# Designing a minibinder for MIC19

The binder covers a long helical face of MIC19, a subunit of the mitochondrial MICOS complex, here from Sauria. Leucines and aromatic side chains run along this face, with charged residues beside them. The binder is a 66-residue miniprotein with two helices.

Target sequence: NEEELKKRIAEELALEQARRDAEAQKRLKQNQMYIQDEVSKVLERERTVSSEHLARAILRERAATEDEHTKSQLLAKQLEEKERELKKHETYYKEQLARLEERSSQFYKVTTEQYQKAVDAVESRF

Starting binder: MSAEEYRRRADELIREIAFVQRRAVNGEIPPEVAHAALAQLLHELHITLKRLSRAELKERIRRLSS

The two are predicted to dock like this:
Amino acid sequence: NEEELKKRIAEELALEQARRDAEAQKRLKQNQMYIQDEVSKVLERERTVSSEHLARAILRERAATEDEHTKSQLLAKQLEEKERELKKHETYYKEQLARLEERSSQFYKVTTEQYQKAVDAVESRF
Amino acid sequence: MSAEEYRRRADELIREIAFVQRRAVNGEIPPEVAHAALAQLLHELHITLKRLSRAELKERIRRLSS
Repeated sequence: NEEELKKRIAEELALEQARRDAEAQKRLKQNQMYIQDEVSKVLERERTVSSEHLARAILRERAATEDEHTKSQLLAKQLEEKERELKKHETYYKEQLARLEERSSQFYKVTTEQYQKAVDAVESRF
Repeated sequence: MSAEEYRRRADELIREIAFVQRRAVNGEIPPEVAHAALAQLLHELHITLKRLSRAELKERIRRLSS
């Protein structure tokens, strides 16, 4: 009877140890799943942050490129306006020079003819 | 000398030539004096306009380079 009681006590202790071991194994597995889930969340957050950083860098570069294009267009427009102005000035002075040369040529022709007539008149007396 | 300075000089020469022509037509200066003055002023105007064209070309090249 005493041997049977010791045997039942040993069996109950073995069952309790098995129950504790199963619970410890279950907790370990739950912790492993928890850690894996947390690692997945960290990796997803890192992908999201990296994607947002890249998107912001692209937007910054696009804005800088658009600003440079706008400056280039303004400079091109100013250059075209200057070229038109220079063309007007060139035409004006070319026309003024031509008019002044024509006027001087006519003046020279008239005064030379008057001088030659005066010379001819004097020479005819002799 | 800048393009603007050459333009101012060209405008001055144009006015001077017109003034000499008017005085000559009015008999205020002898024809031989007027001819010499006009020849000199027209020559200077030609040189000034050449230099103006060169100065304007330089200014255009400078703008394209910057």

All structures and outcomes here come from computational prediction, so real binding may differ. Each variant is made from, and compared with, the working design, meaning the best one so far. Mutations are always in the binder.

## Variant 1

What happens with Ala10→Ile and Gln21→Ile in helix 1, plus His35→Ser in helix 2?

Result: Predicted binding is reduced. In the starting design, Ala10 touches target Tyr93, while Gln21 and His35 hydrogen-bond to target Ser104 and Thr111. The variant cannot be placed reliably on the target. Isoleucine lacks a polar side chain and serine is much shorter than histidine, so lost hydrogen bonds may contribute, but no mutation can be singled out.

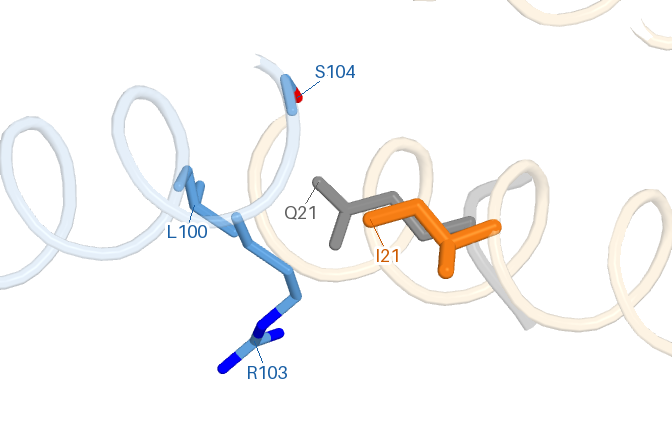
Gln21→Ile superposed near target Leu100, Arg103 and Ser104, with the old side chain gray, the new one orange and target residues blue. Each close-up shows one of several predicted models, with close polar atoms joined by dashes; the text follows the consensus of the predictions, so the two can differ.

## Variant 2

How does Leu49→Asn, in helix 2, affect the design?

Result: The mutation is computed to be unfavorable. Leu49 rests against target Tyr93 and Leu97, and with asparagine the binding position becomes uncertain. A polar amide probably suits this greasy patch poorly, since it would give up water without finding good partners.

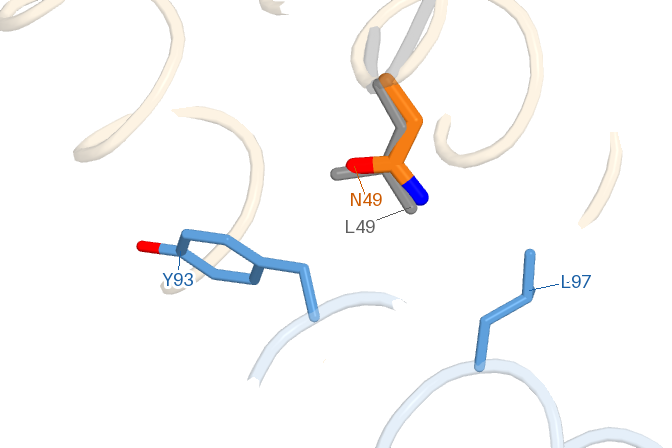
Leu49→Asn superposed beside target Tyr93 and Leu97.

## Variant 3

What follows from combining Arg7→Tyr, Gln21→Thr and Arg60→Asn?

Result: This variant is a poorer predicted binder, with no dependable placement. Arg7 lies against target His89 and Tyr93, Gln21 reaches Arg103 and Ser104, and Arg60 forms a salt bridge with Glu83. Removing Arg7 could ease repulsion from target Lys82, but any benefit is hidden in the combined outcome.

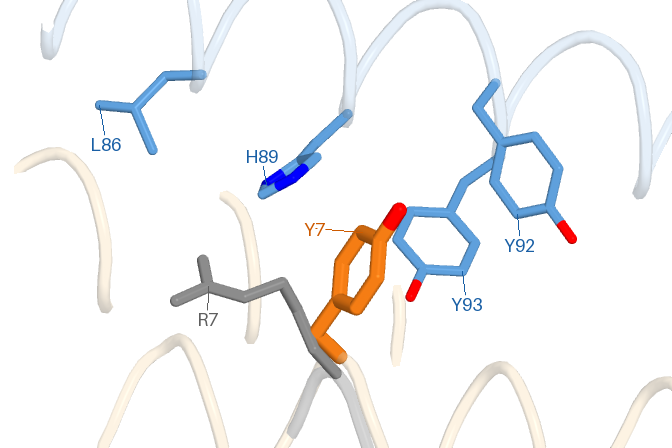
Arg7→Tyr superposed near target Leu86, His89, Tyr92 and Tyr93.

## Variant 4

What does Ile14→Met do in helix 1?

Result: Predicted binding is reduced. Ile14 nestles among target Tyr93, Gln96 and Leu100, whereas the methionine variant has no well-defined position. Both residues are hydrophobic, which suggests that isoleucine's compact, branched shape matters here.

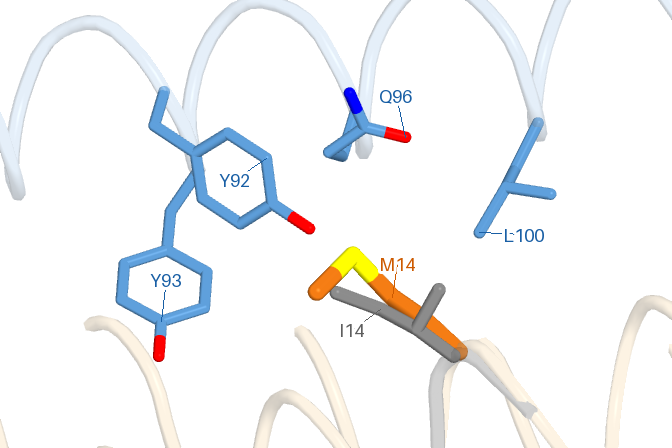
Ile14→Met superposed among target Tyr92, Tyr93, Gln96 and Leu100.

## Variant 5

How do Gln21→Asn, Ala24→Val and Leu49→Ser fare together?

Result: The set is computed to be unfavorable, and the modelled complex is unreliable. Asparagine shortens the reach toward target Ser104, valine adds bulk where Ala24 meets Phe107, and serine removes the nonpolar surface facing Tyr93 and Leu97. The last change echoes variant 2, though any of them could contribute.

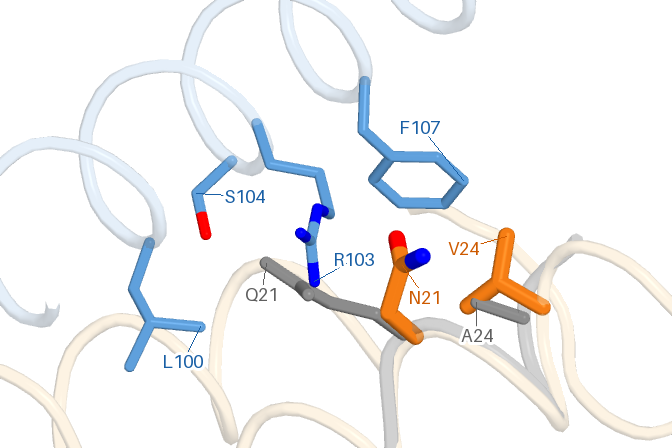
Gln21→Asn and Ala24→Val superposed near target Leu100, Arg103, Ser104 and Phe107.

## Variant 6

What is the effect of Ala34→Phe, Leu52→Val and Arg60→Tyr, all in helix 2?

Result: Predicted binding is reduced. The original residues meet target Phe107, Tyr93 and Glu83, respectively. Crowding at the first site, a gap at the second or loss of the salt bridge at the third are all possible, but the variant's placement is too uncertain to tell.

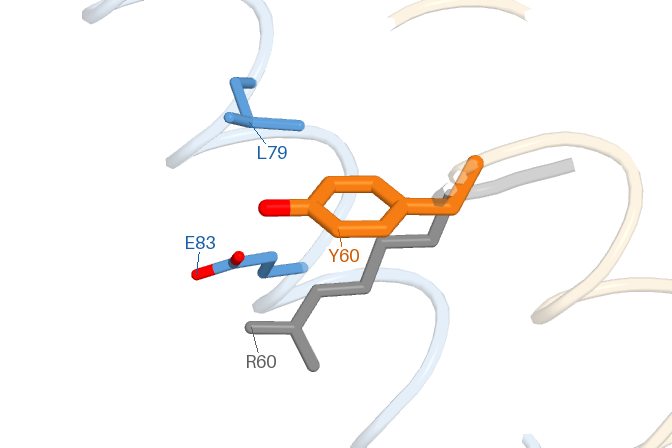
Arg60→Tyr superposed near target Leu79 and Glu83.

## Variant 7

What happens with Ala24→Gly, in helix 1?

Result: The variant is a much better predicted binder and becomes the working design. Ala24 presses against target Phe107, whereas glycine only grazes it, and binder Leu38 now meets the ring. Binder Asp11 also loses its packing against target Tyr93. Glycine usually costs helix stability, but removing the methyl group may let Phe107 settle more snugly against the binder.

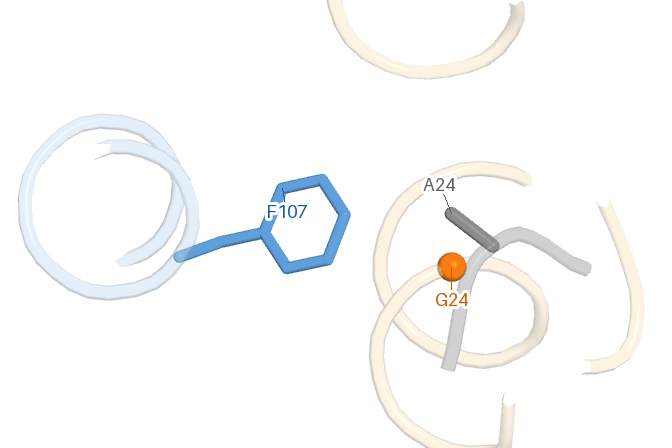
Ala24→Gly beside target Phe107.

## Variant 8

How does the design respond to Ala18→Trp, Val25→Tyr and His35→Leu?

Result: Predicted binding is sharply reduced, and no trustworthy arrangement emerges. In the working design, Ala18 brushes target Leu100, Val25 touches Phe107, and His35 contacts Phe107, Tyr108 and Thr111. Two large rings arrive just as a hydrogen-bonding side chain leaves, so crowding and lost polar contact cannot be separated.

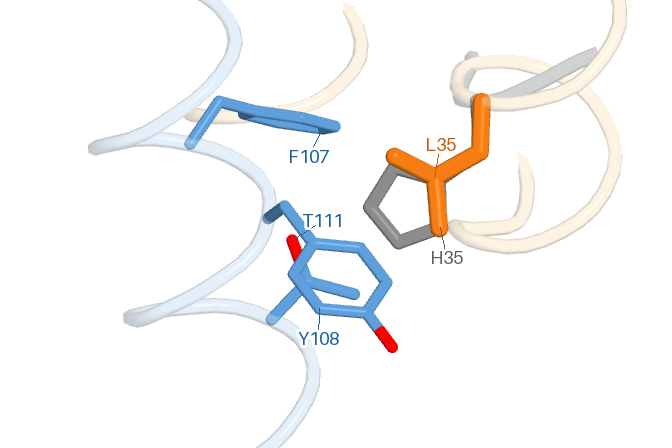
His35→Leu near target Phe107, Tyr108 and Thr111.

## Variant 9

What comes of Gln21→Asn with Leu49→Phe and Leu52→Phe?

Result: The combination is computed to be strongly unfavorable, leaving the binder's position unresolved. Gln21 in the working design hydrogen-bonds to the backbone of target Leu100, which asparagine may not reach. Both leucines touch target Tyr93, and two phenyl rings might overfill that space.

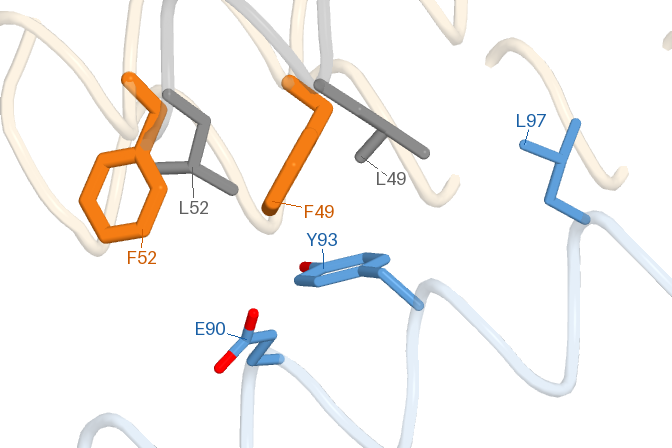
Leu49→Phe and Leu52→Phe superposed near target Glu90, Tyr93 and Leu97.

## Variant 10

How do Arg7→Ser, Ile17→Leu and Gly24→Met affect helix 1's side of the interface?

Result: This is a much poorer predicted binder, without a credible docking position. The mutations shorten the contact with target His89, reshape the one with Leu100 and put a long side chain next to Phe107. Refilling the space opened in variant 7 is a plausible cause, although it is not tested alone.

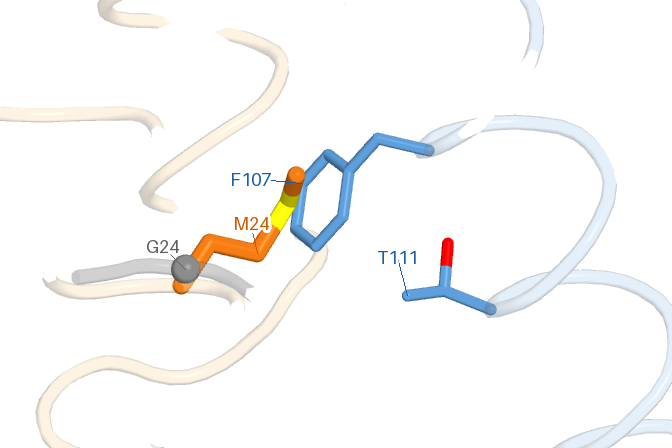
Gly24→Met superposed near target Phe107 and Thr111.

## Variant 11

What does Leu64→Phe do near the binder's C-terminus?

Result: Predicted binding is essentially unchanged, and Leu64 stays. Both side chains lie against target Leu79. This end of the interface appears to accept either hydrophobic shape, with no evident reward for extra size.

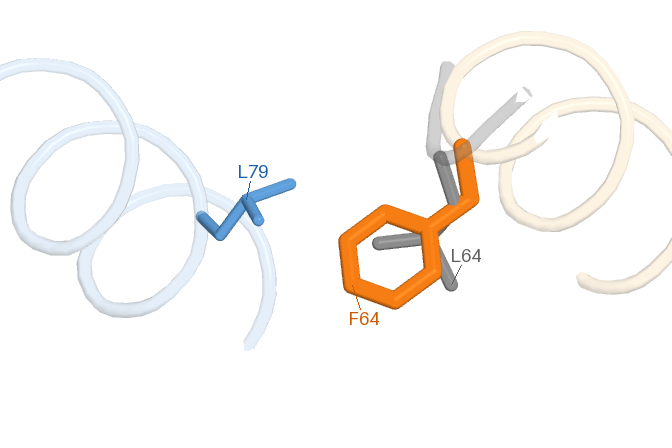
Leu64→Phe beside target Leu79.

## Variant 12

What happens with His35→Leu alone?

Result: The mutation is computed to be highly unfavorable, and the binder no longer has a convincing placement. Histidine fits against target Phe107 and Tyr108 while hydrogen-bonding to Thr111. Leucine offers neither a flat ring nor a polar group, and either may be needed. This mutation could by itself account for variant 8.

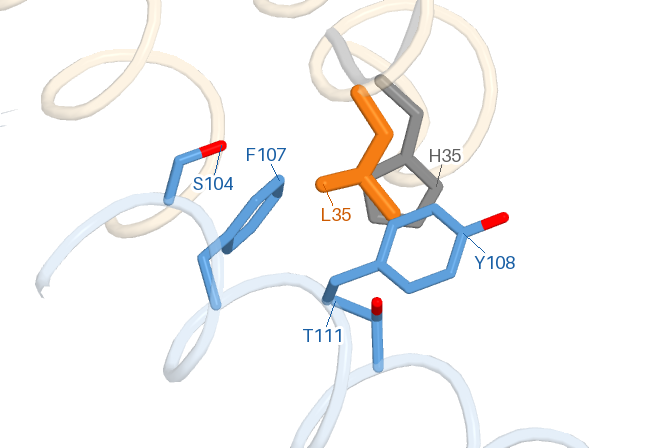
His35→Leu superposed near target Ser104, Phe107, Tyr108 and Thr111.

## Variant 13

What is the outcome of Ala18→Glu, His46→Arg and Arg60→Leu?

Result: Predicted binding is improved, and all three mutations enter the working design. Glu18 trades alanine's faint contact with target Leu100 for a salt bridge to Arg99. Arg46 keeps histidine's contact with target Leu97 and turns the hydrogen bond to Glu101 into a salt bridge. Leu60 gives up the bridge to target Glu83 and has no consistent partner. Charge pairing beside the hydrophobic strip may explain the gain, but the individual shares are unknown.

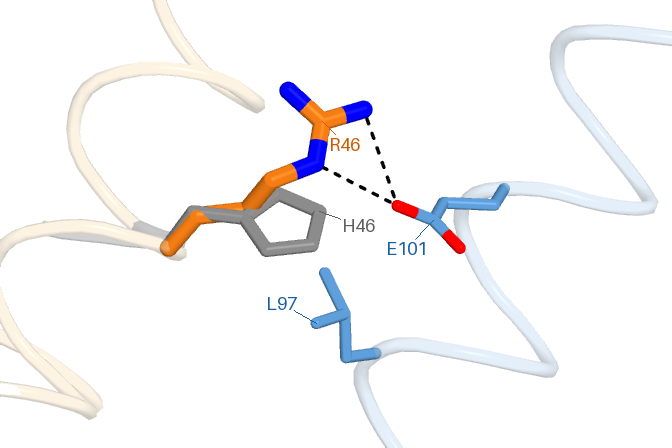
His46→Arg superposed beside target Leu97 and Glu101.

## Variant 14

How do Pro31→Glu, Leu49→Lys and Arg63→Glu fare?

Result: The variant is a far poorer predicted binder. Glu31 keeps proline's contact with target Thr111. Glu63 removes a positive charge near target Lys82 but scarcely reaches it. Lys49 still touches target Tyr93 but exchanges Leu97 for Lys94, and binder Glu56 gains a hydrogen bond to His89. A positive charge in a nonpolar site, next to another lysine, is a likely but unproven culprit.

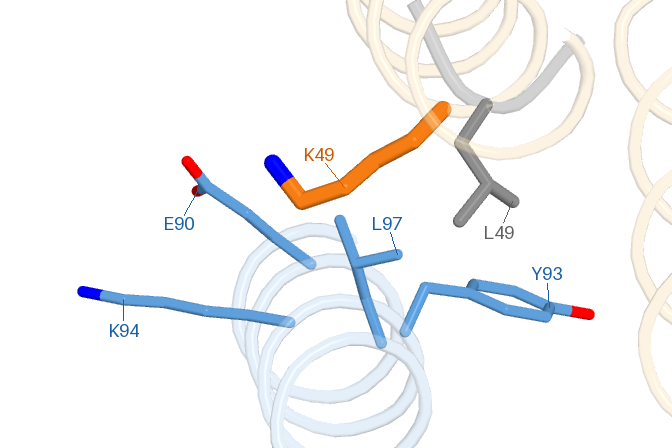
Leu49→Lys among target Glu90, Tyr93, Lys94 and Leu97.

## Variant 15

What follows from Glu18→Gln, Leu49→Val and Arg54→Leu?

Result: Predicted binding is about the same, so none is kept. Gln18 loses the salt bridge to target Arg99, and Val49 retains Tyr93 but not Leu97. Leu54 touches target Glu46, whereas arginine had no regular partner. The binder also shifts, bringing its Arg7 against target Tyr93 and its Leu42 against Leu100 and Glu101. These gains may offset the losses, and valine at least keeps position 49 nonpolar.

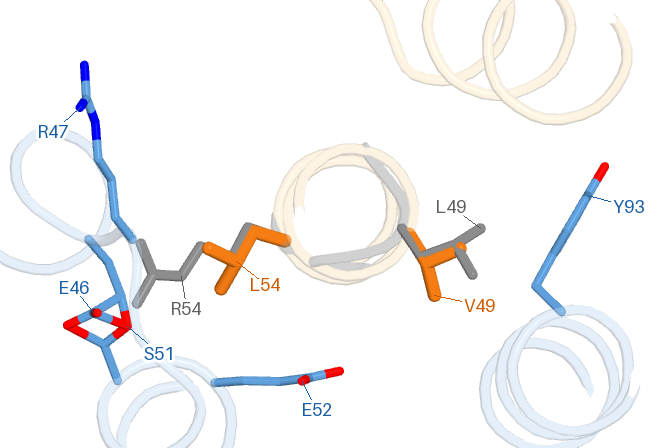
Leu49→Val and Arg54→Leu superposed, with target Glu46, Arg47, Ser51, Glu52 and Tyr93.

## Variant 16

What happens when Val25→Glu, Leu52→Phe and Arg63→Glu are combined?

Result: The set is computed to be favorable and is carried forward. Glu25 preserves valine's contact with target Phe107 and adds a salt bridge to Arg103. Phe52 spans target His89 and Tyr93, where leucine reached only Tyr93. Glu63 replaces repulsion from target Lys82 with a salt bridge. Binder Arg7 gains hydrogen bonds to His89 and Tyr93, while Ala10 leaves Tyr93.

No one mutation can take the credit. Phe52 and Glu63 also appear in variants 9 and 14, respectively, which suggests that the accompanying mutations caused those setbacks.

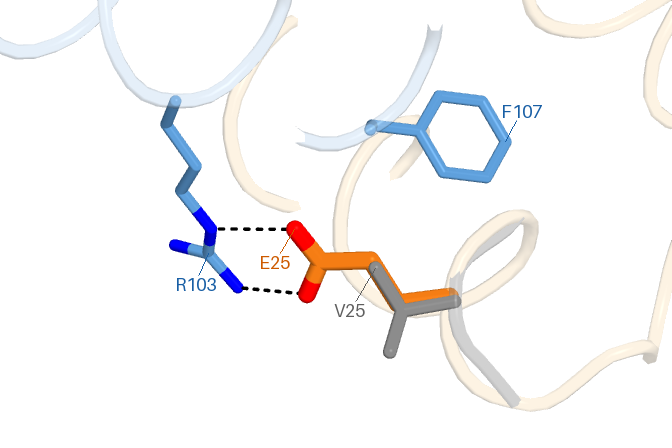
Val25→Glu superposed beside target Arg103 and Phe107.

## Variant 17

What is the effect of Arg22→Leu, Ala34→Leu and Leu45→Phe?

Result: Predicted binding is reduced. Phe45 extends leucine's contact with target Leu97 to Tyr93, Gln96 and Leu100, but the binder shifts. Leu22 loses arginine's slight contact with target Arg103, and Leu34 only skims Phe107. Although binder Ala10 regains Tyr93, His35 and Leu38 come away from Phe107, and the His35 hydrogen bond to Thr111 disappears. Broader contact in the middle apparently cannot compensate for loosening this end.

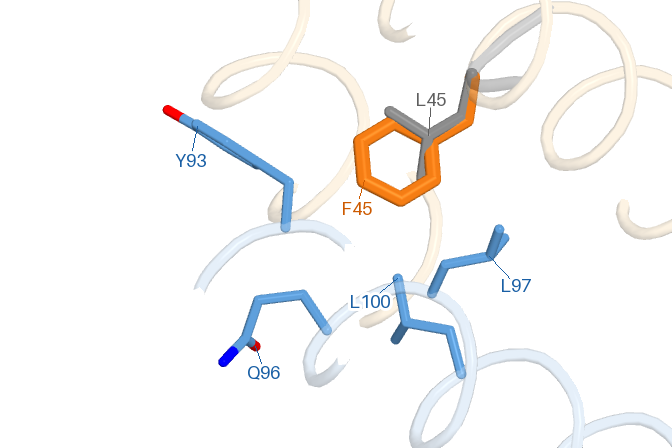
Leu45→Phe superposed among target Tyr93, Gln96, Leu97 and Leu100.

## Variant 18

What does Glu32→Asp do in helix 2?

Result: The mutation is computed to be roughly neutral and is not adopted. Neither residue makes lasting contact with the target, and the charge is preserved, so there is little reason to expect a difference.

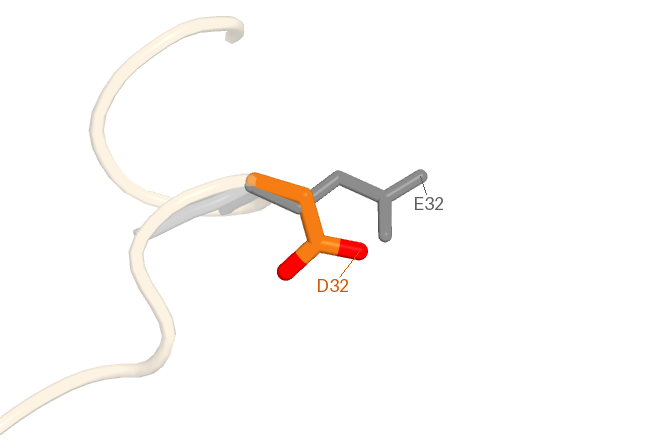
Glu32→Asp superposed, with no target residue close enough to draw.

## Variant 19

How does Glu32→Asp fare alongside Arg46→Asn and Arg54→Phe?

Result: Predicted binding is about unchanged, and the working design stands. Positions 32 and 54 have no stable target partners before or after. Asn46 loses the salt bridge to target Glu101 and most of the contact with Leu97. The contacts do not explain why this costs so little, but the bridge appears dispensable in this setting.

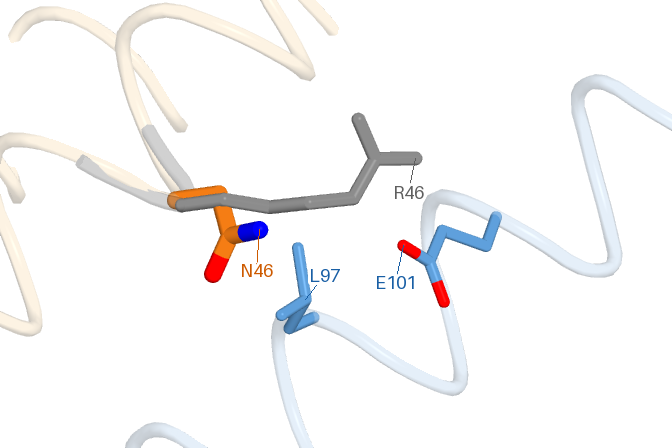
Arg46→Asn near target Leu97 and Glu101.

## The resulting design

The best design is variant 16, a much better predicted binder than the start, with a confidently modelled interface. It carries Ala18→Glu, Ala24→Gly, Val25→Glu, His46→Arg, Leu52→Phe, Arg60→Leu and Arg63→Glu. In this complex, binder Leu60 rests against target Leu79 and Lys82.

Final binder: MSAEEYRRRADELIREIEFVQRRGENGEIPPEVAHAALAQLLHELRITLKRFSRAELKELIRELSS

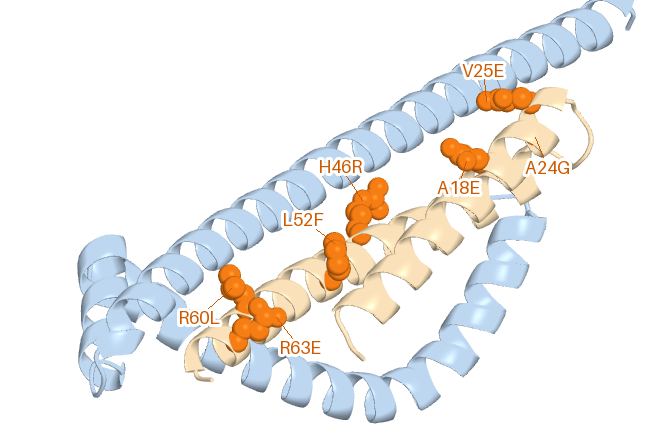
The whole final complex, with the target pale blue, the binder pale orange and side chains that differ from the start as orange spheres.

## What this target wants from a binder

The predictions favor a close nonpolar fit along target Tyr93, Leu97 and Leu100. Binder position 14 prefers isoleucine to methionine, and position 49 suits leucine, with valine tolerated in one combination. Ile17, Leu45 and Phe52 complete this surface.

Around target Phe107, they favor glycine at binder position 24 and histidine at 35, where it can hydrogen-bond to Thr111. Single mutations at these two positions have large computed effects. Ala34 and Leu38 flank the target's ring. Binder Gln21 supplies hydrogen bonds nearby and is worth retaining, though it is never mutated alone.

Along the edges, the predictions favor complementary charges: binder Glu18, Glu25 and Glu63 opposite target Arg99, Arg103 and Lys82. This evidence comes from grouped mutations, and the bridge from binder Arg46 to target Glu101 seems optional. Positions 32, 54 and 64 tolerate the substitutions tried.

The predictions argue against polar or charged residues at binder position 49, added bulk at 24 or 34, and any apparent gain that pulls His35 away from the target.